# Minibinder variants against UPF0102 protein UV38_C0001G0144

The target is UPF0102 protein UV38_C0001G0144 from unclassified Candidatus Dependentiae.

Target sequence: MNQNAFIGHSGEIEVARYLQKQGYAVKAINHRCRGGEIDVIVENESVRAFVEVKTRSQLYFDITEVVTPAKQRKIIVASYHYNAHAGWPEDKSIRFDVAIVHSGPLGMEVSYYPHAFTPNAEWFS

Starting binder sequence: MREFTIEEKIQLGFTIHAMAREIIKKGFDAEEIRKELPKALAAFANSDEKTVKKILKKFKELLAQ

The predicted pose of the binder on its target:
């Protein structure tokens, strides 16, 4: 299904294009796996990034309000299953990012927040 | 020897991977860590608790240096 023109998926496609321009390869868009869905998965030579996309006009004062702890856990679970299936990257770090897509004067714009959260022992200890 | 729960597997997988990456960033024996990481990931997938604990101990010692 071609999702690039459909309004419900335009944000993920815009984020994927943004990241391609930054030198990332897009591995998946709207990837469903055990534990949930991952909006965008990208890689470069050093990083595999799992990206949560928010396509909204809403003002955010704090990134933690964008991705709640409960949502972060779901993304981490889904990412674990992706890594188990696709293979854990031996030469890449794992990163969890947030992208916010806004309407701007030149069309859709992306505000990108790398390292938005981590699956560290703090959440699972 | 018991099987790891799914929660334990998730925590161990990301923790082991993150520890390996941090050790490599510190410039310690990156070749050895690259060899150990797949063994650790396979061990927790097979619920080999003994091997997982051994590798975790090694990684913790390296990070403490």
């Amino acid at each position: 299904m071609n999702q690039n023109a459909f309004i419900g998926h335009s944000g993920e496609i815009e984020v994927a294009r943004y990241l391609q321009k930054q030198g990332y390869a897009v591995k998946a868009i709207n990837h469903r796996c055990r534990g949930g869905e991952i909006d965008v998965i990208v890689e470069n030579e050093s990083v595999r990034a799992f990206v949560e996309v928010k396509t909204r006009s809403q003002l955010y004062f704090d990134i933690t309000e964008v991705v709640t702890p409960a949502k972060q856990r779901k993304i981490i679970v889904a990412s674990y299953h992706y890594n188990a299936h696709a293979g854990w990257p031996e030469d890449k770090s794992i990163r969890f990012d947030v992208a916010i897509v806004h309407s701007g004067p030149l069309g859709m714009e992306v505000s990108y927040y790398p390292h938005a959260f981590t699956p560290n022992a703090e959440w699972f200890s | 020897m018991r099987e790891f729960t799914i929660e334990e597997k998730i925590q161990l997988g990301f923790t082991i991977h993150a520890m390996a990456r941090e050790i490599i960033k510190k410039g310690f024996d990156a070749e050895e860590i690259r060899k150990e990481l797949p063994k650790a990931l396979a061990a927790f997938a097979n619920s080999d608790e003994k091997t997982v604990k051994k590798i975790l101990k090694k990684f913790k010692e390296l990070l403490a240096q």

All structures and effects on binding described here are computed predictions, not laboratory measurements.

## 1. F14I

For this binder, F14I is predicted to hinder binding. In helix 1, binder F14 sits in a largely hydrophobic pocket formed by target I76, S79, Y80, W88, I94, F96 and P119. The variant cannot be placed reliably on the target, perhaps because a short, branched side chain leaves the pocket underfilled. The starting design remains the template, the best design so far.

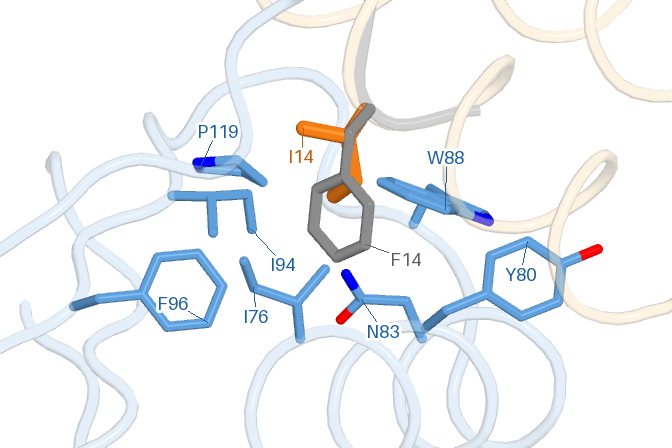
F14I overlaid on the earlier design's pose near target I76, Y80, W88 and F96, with the old side chain gray, the new one orange and target residues blue. These views use one predicted model apiece and draw its polar contacts as dashes; only those that persist from model to model count as bonds in the text.

## 2. L41M

The predicted affinity of the L41M variant comes out far ahead of the template's. Both side chains reach from helix 2 to target W88, but unbranched methionine, with its polarizable sulfur, may fit the indole ring better. Binder I6 and K9 also gain contact with target Y80, and binder L37 with target E90. L41M is carried forward.

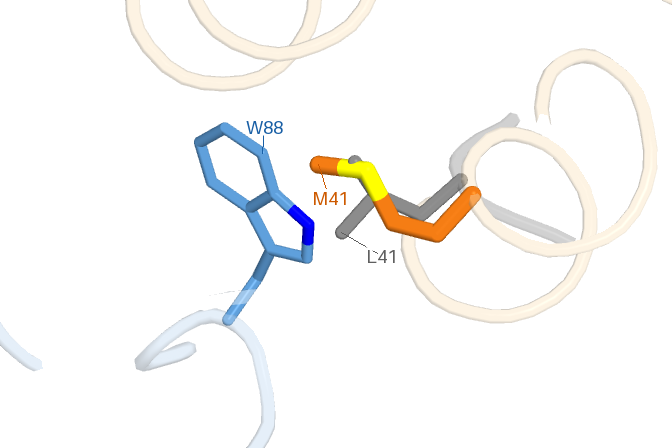
L41M beside target W88.

## 3. R21M

With R21M, the binder is expected to bind the target better. In helix 1, arginine hydrogen-bonds to the backbone of target E90 and rests against D91 and K92. Methionine gives up the hydrogen bond but lies along this loop from E90 to K92, suggesting that close fit matters more here than charge. R21M joins the template.

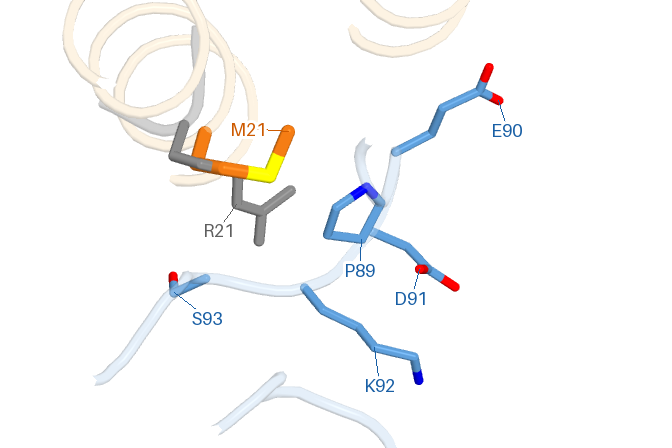
R21M with target E90, D91 and K92.

## 4. I10A

The modelled interface after I10A is plausibly less stable. Isoleucine in helix 1 leans on target V77 and Y80, and alanine keeps both while adding I76. Binder I6 gains target V77 and H81, binder F4 replaces Q11 against target F124, and binder L37 loses target E90. These mixed changes do not clearly explain the result. The template is unchanged.

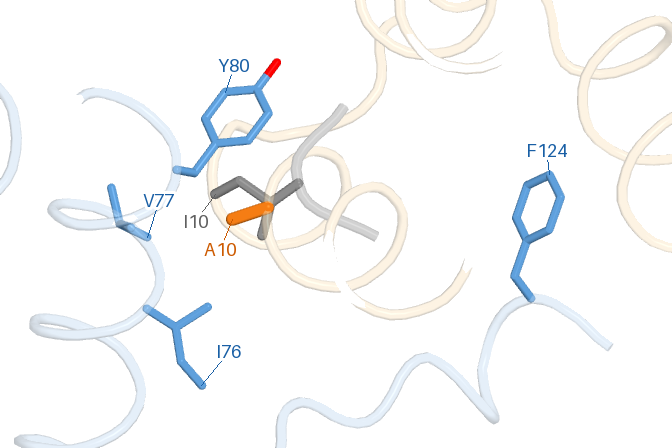
I10A with target I76, V77, Y80 and F124.

## 5. M41L

The predicted change in binding for M41L is a large decrease. The restored leucine still meets target W88, while binder Q11 loses target F124. This mirrors trial 2 and shows that the preference for methionine persists with binder M21 in place. M41 stays.

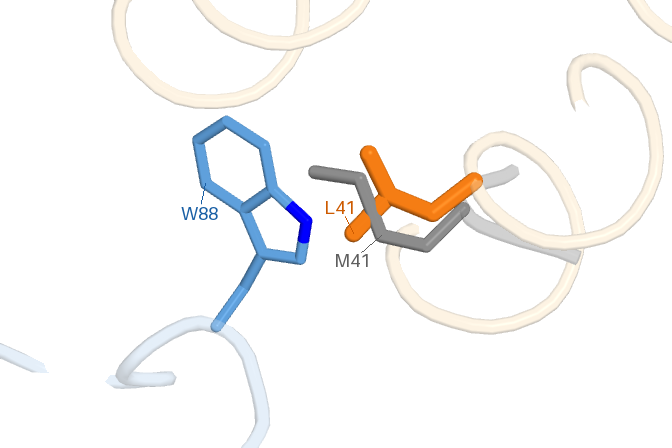
M41L beside target W88.

## 6. F14T

In the predictions, F14T greatly hinders binding. Threonine is small and polar, a poor substitute for an aromatic ring among target I76, Y80, W88 and F96. No dependable bound arrangement emerges, so its contacts cannot be assigned. The template keeps F14.

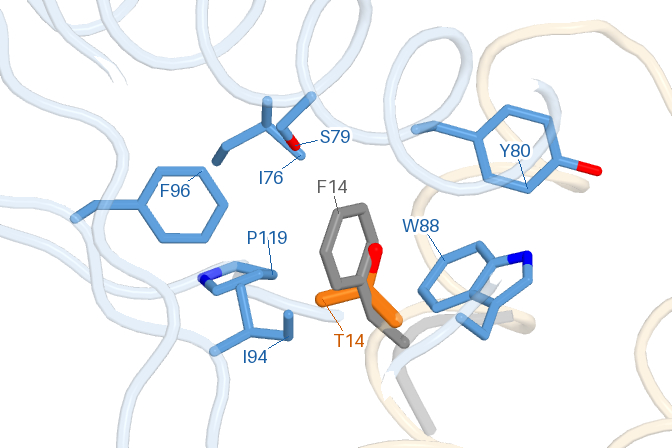
F14T with target I76, S79, Y80, W88 and F96.

## 7. M21F

Set against the template, the M21F variant comes out behind in computed affinity. Phenylalanine keeps target D91 and K92 but trades E90 for S93, which binder H17 now also touches. A rigid ring may follow the loop less well than a flexible chain. The edit is not kept.

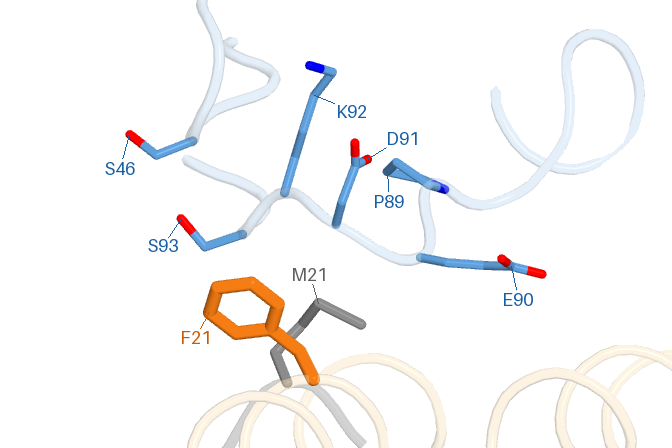
M21F with target E90, D91, K92 and S93.

## 8. F14M

If F14M is made, the binder is predicted to bind far worse. The contacts of binder F14 give way to an uncertain placement on the target. Since methionine is also hydrophobic, the pocket seems to need the breadth and flatness of a ring as well. F14 is retained.

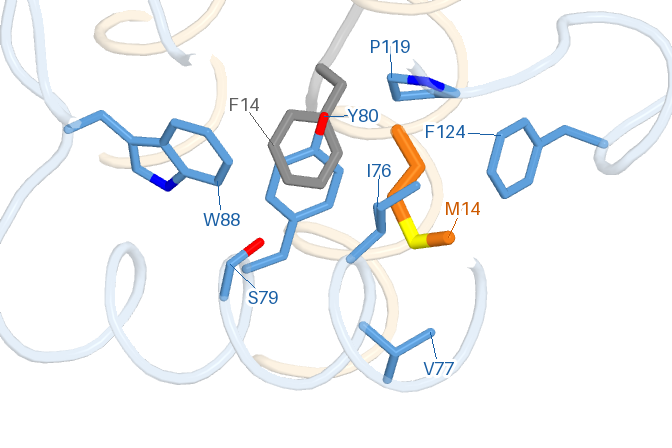
F14M with target I76, Y80, W88 and P119.

## 9. M21H

After M21H, the predicted interface is plausibly less stable. Histidine touches target D91, K92 and S93 and hydrogen-bonds to the S93 backbone, but, like phenylalanine, it loses E90. A new salt bridge from binder R34 to target E90 apparently does not compensate. The template keeps M21.

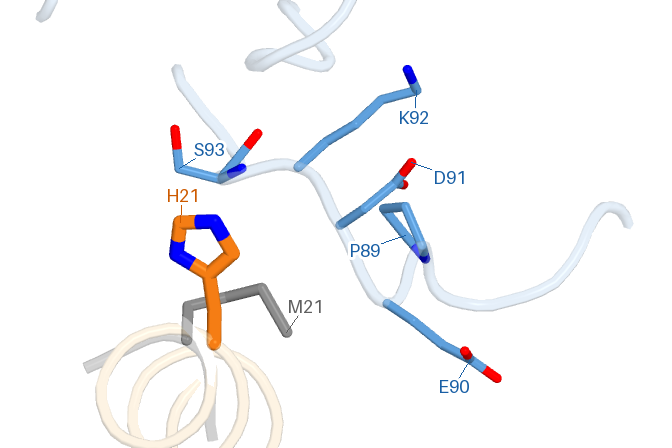
M21H with target E90, D91, K92 and S93.

## 10. L37N

For L37N, the computed change in binding is a decrease. Leucine in helix 2 rests against target E90, whereas the more polar asparagine makes no lasting contact. Binder H17 also loses its hydrogen bond to the backbone of target P89, so leucine may help seat this loop. The edit is dropped.

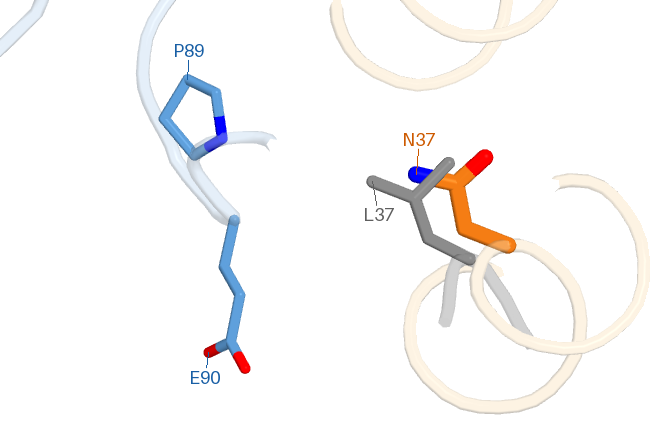
L37N with target P89 and E90.

## 11. E7W, K9V and M41V

Together, E7W, K9V and M41V are predicted to hinder binding severely. In helix 1, binder E7 exchanges a salt bridge with target R73 for tryptophan contacts with R73, I76 and V77. Binder position 9 only grazes target Y80 before and after, and V41 leaves target W88 and merely brushes Y80. Binder F4, E8 and Q11 gain target W123, while contacts with target F124 and E90 are lost.

Losing the salt bridge or the methionine could explain the outcome, but no edit is isolated. None is kept.

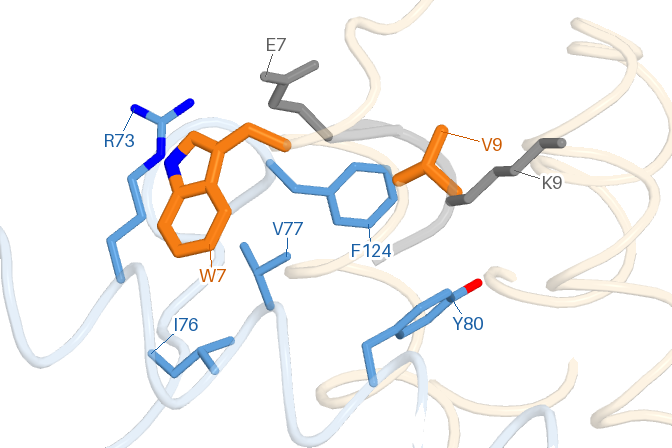
E7W and K9V with target R73, I76, V77 and Y80.

## 12. M21K

The modelled affinity of the M21K variant falls far behind the template's. Lysine touches only target K92, losing E90 and D91 despite their opposite charge. Its own charge may be poorly accommodated beside K92, which would also fit methionine's advantage over arginine. M21 remains.

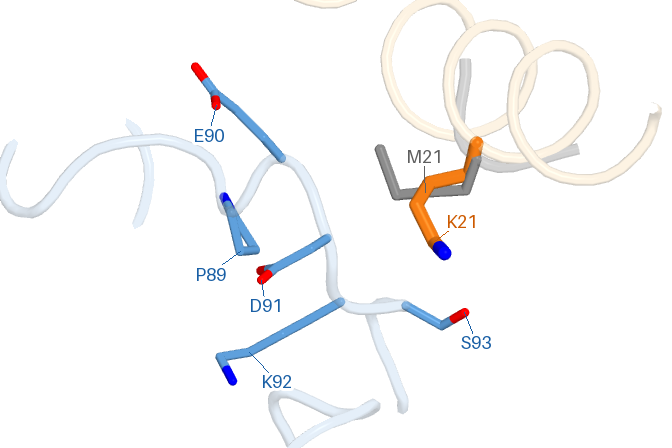
M21K with target E90, D91 and K92.

## 13. I6W, E7W and R34Q

With I6W, E7W and R34Q, the binder is expected to bind far worse. In helix 1, position 6 shifts from target Y80 to V77, and W7 again replaces the salt bridge with contacts to target R73, I76 and V77. Position 34 in helix 2 only skims target E90 either way. Binder L37 and F44 lose target E90 and Y80, respectively.

E7W is shared with trial 11, but is not tested alone and cannot be singled out. The template stands.

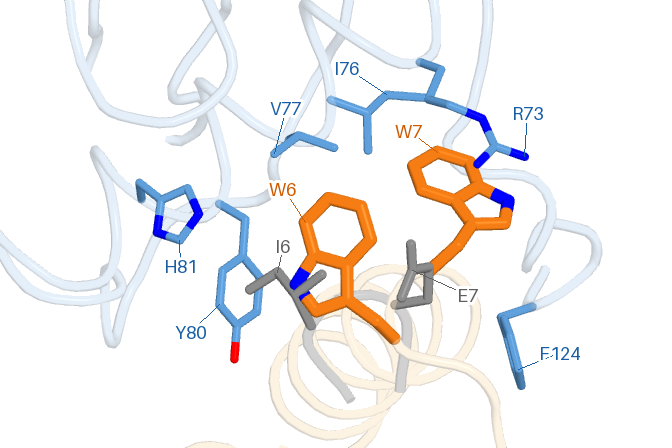
E7W and I6W with target R73, I76, V77 and Y80.

## 14. F14I, H17Y and M41L

The computed interface after F14I, H17Y and M41L is plausibly far less stable. In the template, binder H17 in helix 1 lies against target W88, P89 and I94 and hydrogen-bonds to the backbones of P89 and K92, while binder F14 and M41 also meet W88. The variant has no trustworthy bound structure. Because F14I and M41L are each unfavorable alone, the effect of H17Y is unknown. All are discarded.

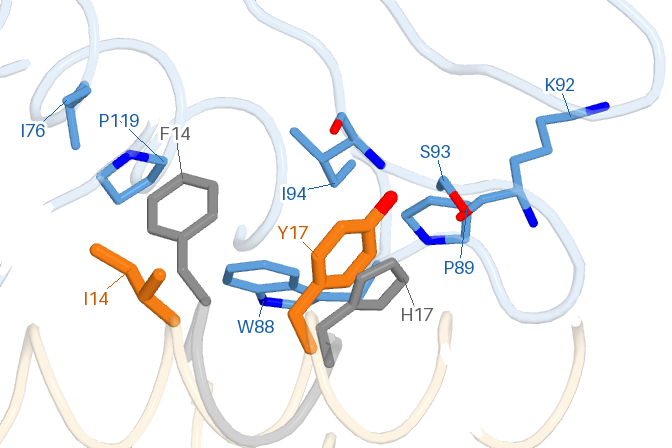
F14I and H17Y overlaid on the earlier design's pose, with target W88, P89, K92 and I94.

## 15. F14A

F14A brings a large decrease in predicted binding. A methyl group cannot span the pocket between target I76, Y80, W88 and F96 as the ring does, and the binder's position again becomes uncertain. An emptied pocket is the likely cause. The template keeps F14.

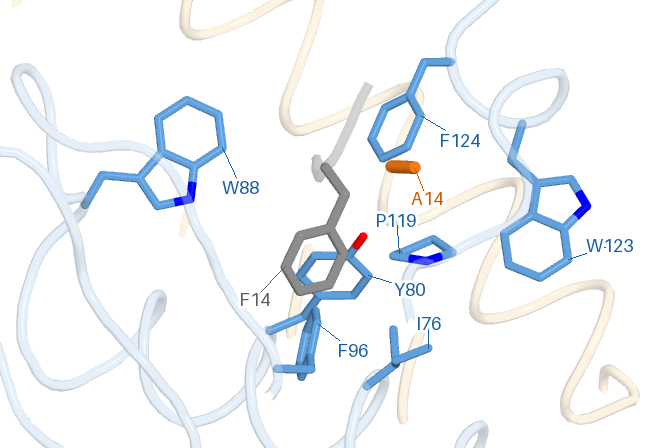
F14A with target I76, Y80, W88 and F96.

## 16. I10A, P38R and F44V

For this binder, I10A, P38R and F44V together are predicted to help binding. In helix 2, P38 hardly reaches target E90, whereas arginine forms a salt bridge with it. Binder V44 keeps target Y80 but gives up the phenylalanine's contact with W88. As in trial 4, binder A10 adds target I76, and binder I6 gains target V77 and H81. Binder H17 gains target S93, while binder Q11 and L37 lose target F124 and E90, respectively.

The salt bridge is a plausible contributor, though no variant isolates it. I10A is unfavorable alone, so its partners either outweigh it or alter its effect. All three edits enter the template.

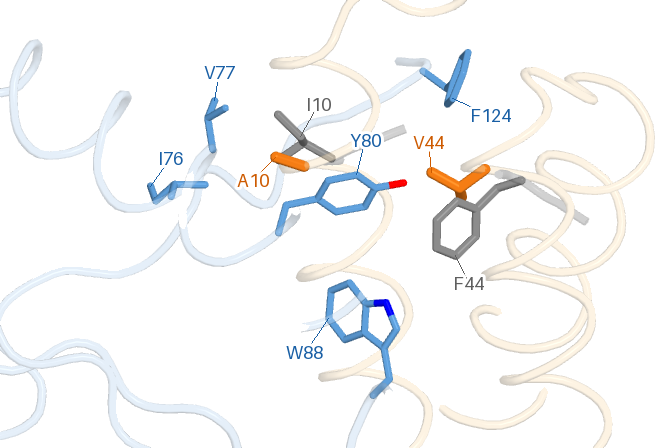
I10A and F44V with target I76, V77, Y80 and W88.

## 17. I6Y

The predicted affinity of the I6Y variant comes out about even with the template's. Isoleucine touches target V77, Y80 and H81, while tyrosine keeps only H81 and adds the target's R34. The gains and losses appear to cancel. The template retains I6.

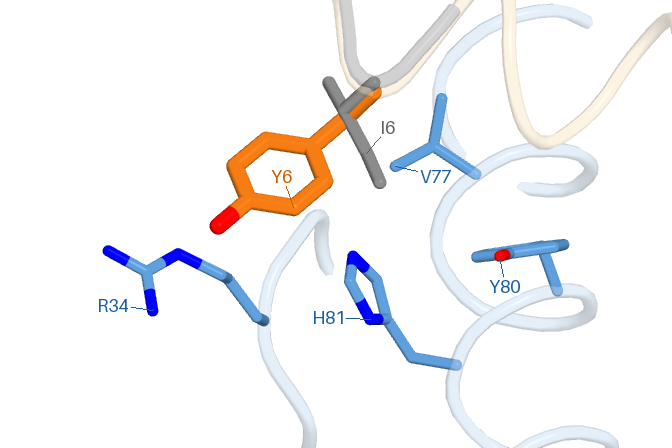
I6Y with target R34, V77, Y80 and H81.

## 18. Q11M

If Q11M is made, the binder is expected to bind about equally well. Glutamine in helix 1 contacts target P119 and N120 and hydrogen-bonds to the N120 backbone. Methionine loses that bond but extends to target A121 and F124, so added nonpolar contact may offset the loss. Q11 stays.

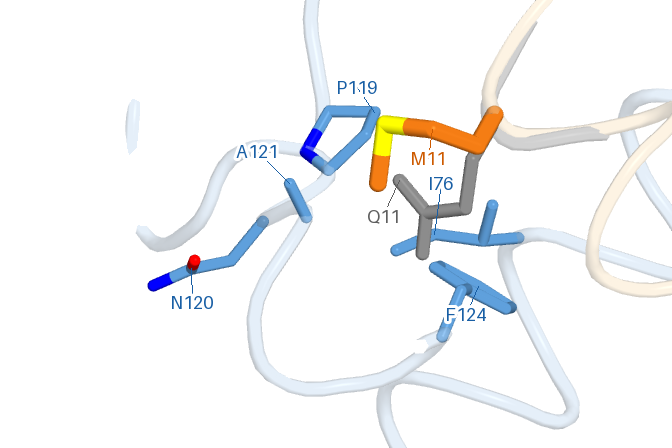
Q11M with target P119, N120, A121 and F124.

## 19. A10R

The modelled interface after A10R is plausibly about as stable as before. Arginine keeps target I76 and Y80, loses V77, and hydrogen-bonds to N120 and the P119 backbone. Binder Q11 meanwhile loses its bond to the backbone of target N120, suggesting an exchange with little net gain. The edit is not carried forward.

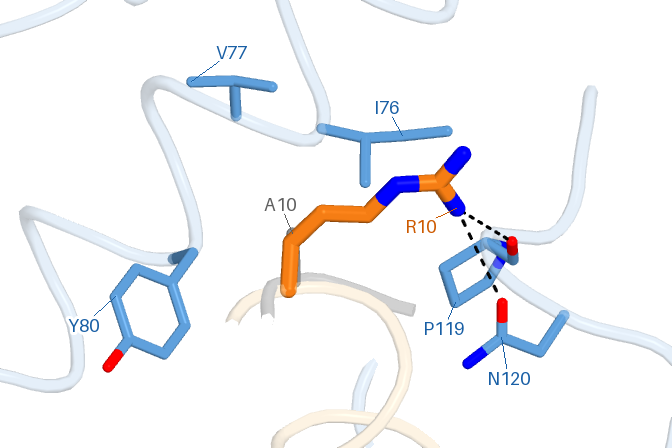
A10R with target I76, Y80, P119 and N120.

## Final design and target preferences

The best design overall is that of trial 16. It carries I10A, R21M, P38R, L41M and F44V and is predicted to bind far better than the starting design, with a confidently modelled interface.

Final binder sequence: MREFTIEEKAQLGFTIHAMAMEIIKKGFDAEEIRKELRKAMAAVANSDEKTVKKILKKFKELLAQ

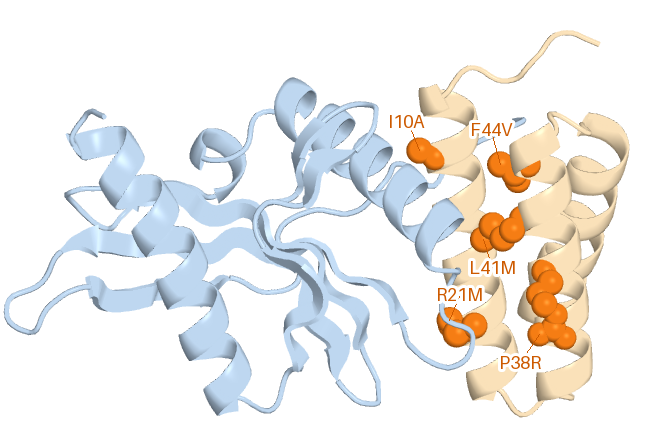
The whole final complex, with the target pale blue, the binder pale orange and side chains that differ from the start as orange spheres.

The predictions favor phenylalanine at binder position 14, in the pocket around target I76, Y80, W88 and F96, and methionine at position 41 against target W88. Along the target's E90 to K92 loop, they favor flexible, uncharged methionine at binder position 21 and leucine over asparagine at 37. The best design also has backbone hydrogen bonds from binder H17 and salt bridges from binder E7 and R38 to target R73 and E90, although their separate contributions are untested. Binder positions 6, 10 and 11 tolerate tyrosine, arginine and methionine, respectively, in this design.

The predictions disfavor smaller or nonaromatic residues at binder position 14, leucine at 41, and rings or positive charges at 21. Alanine at 10 is favored only in combination with P38R and F44V, and both combinations containing E7W fare badly.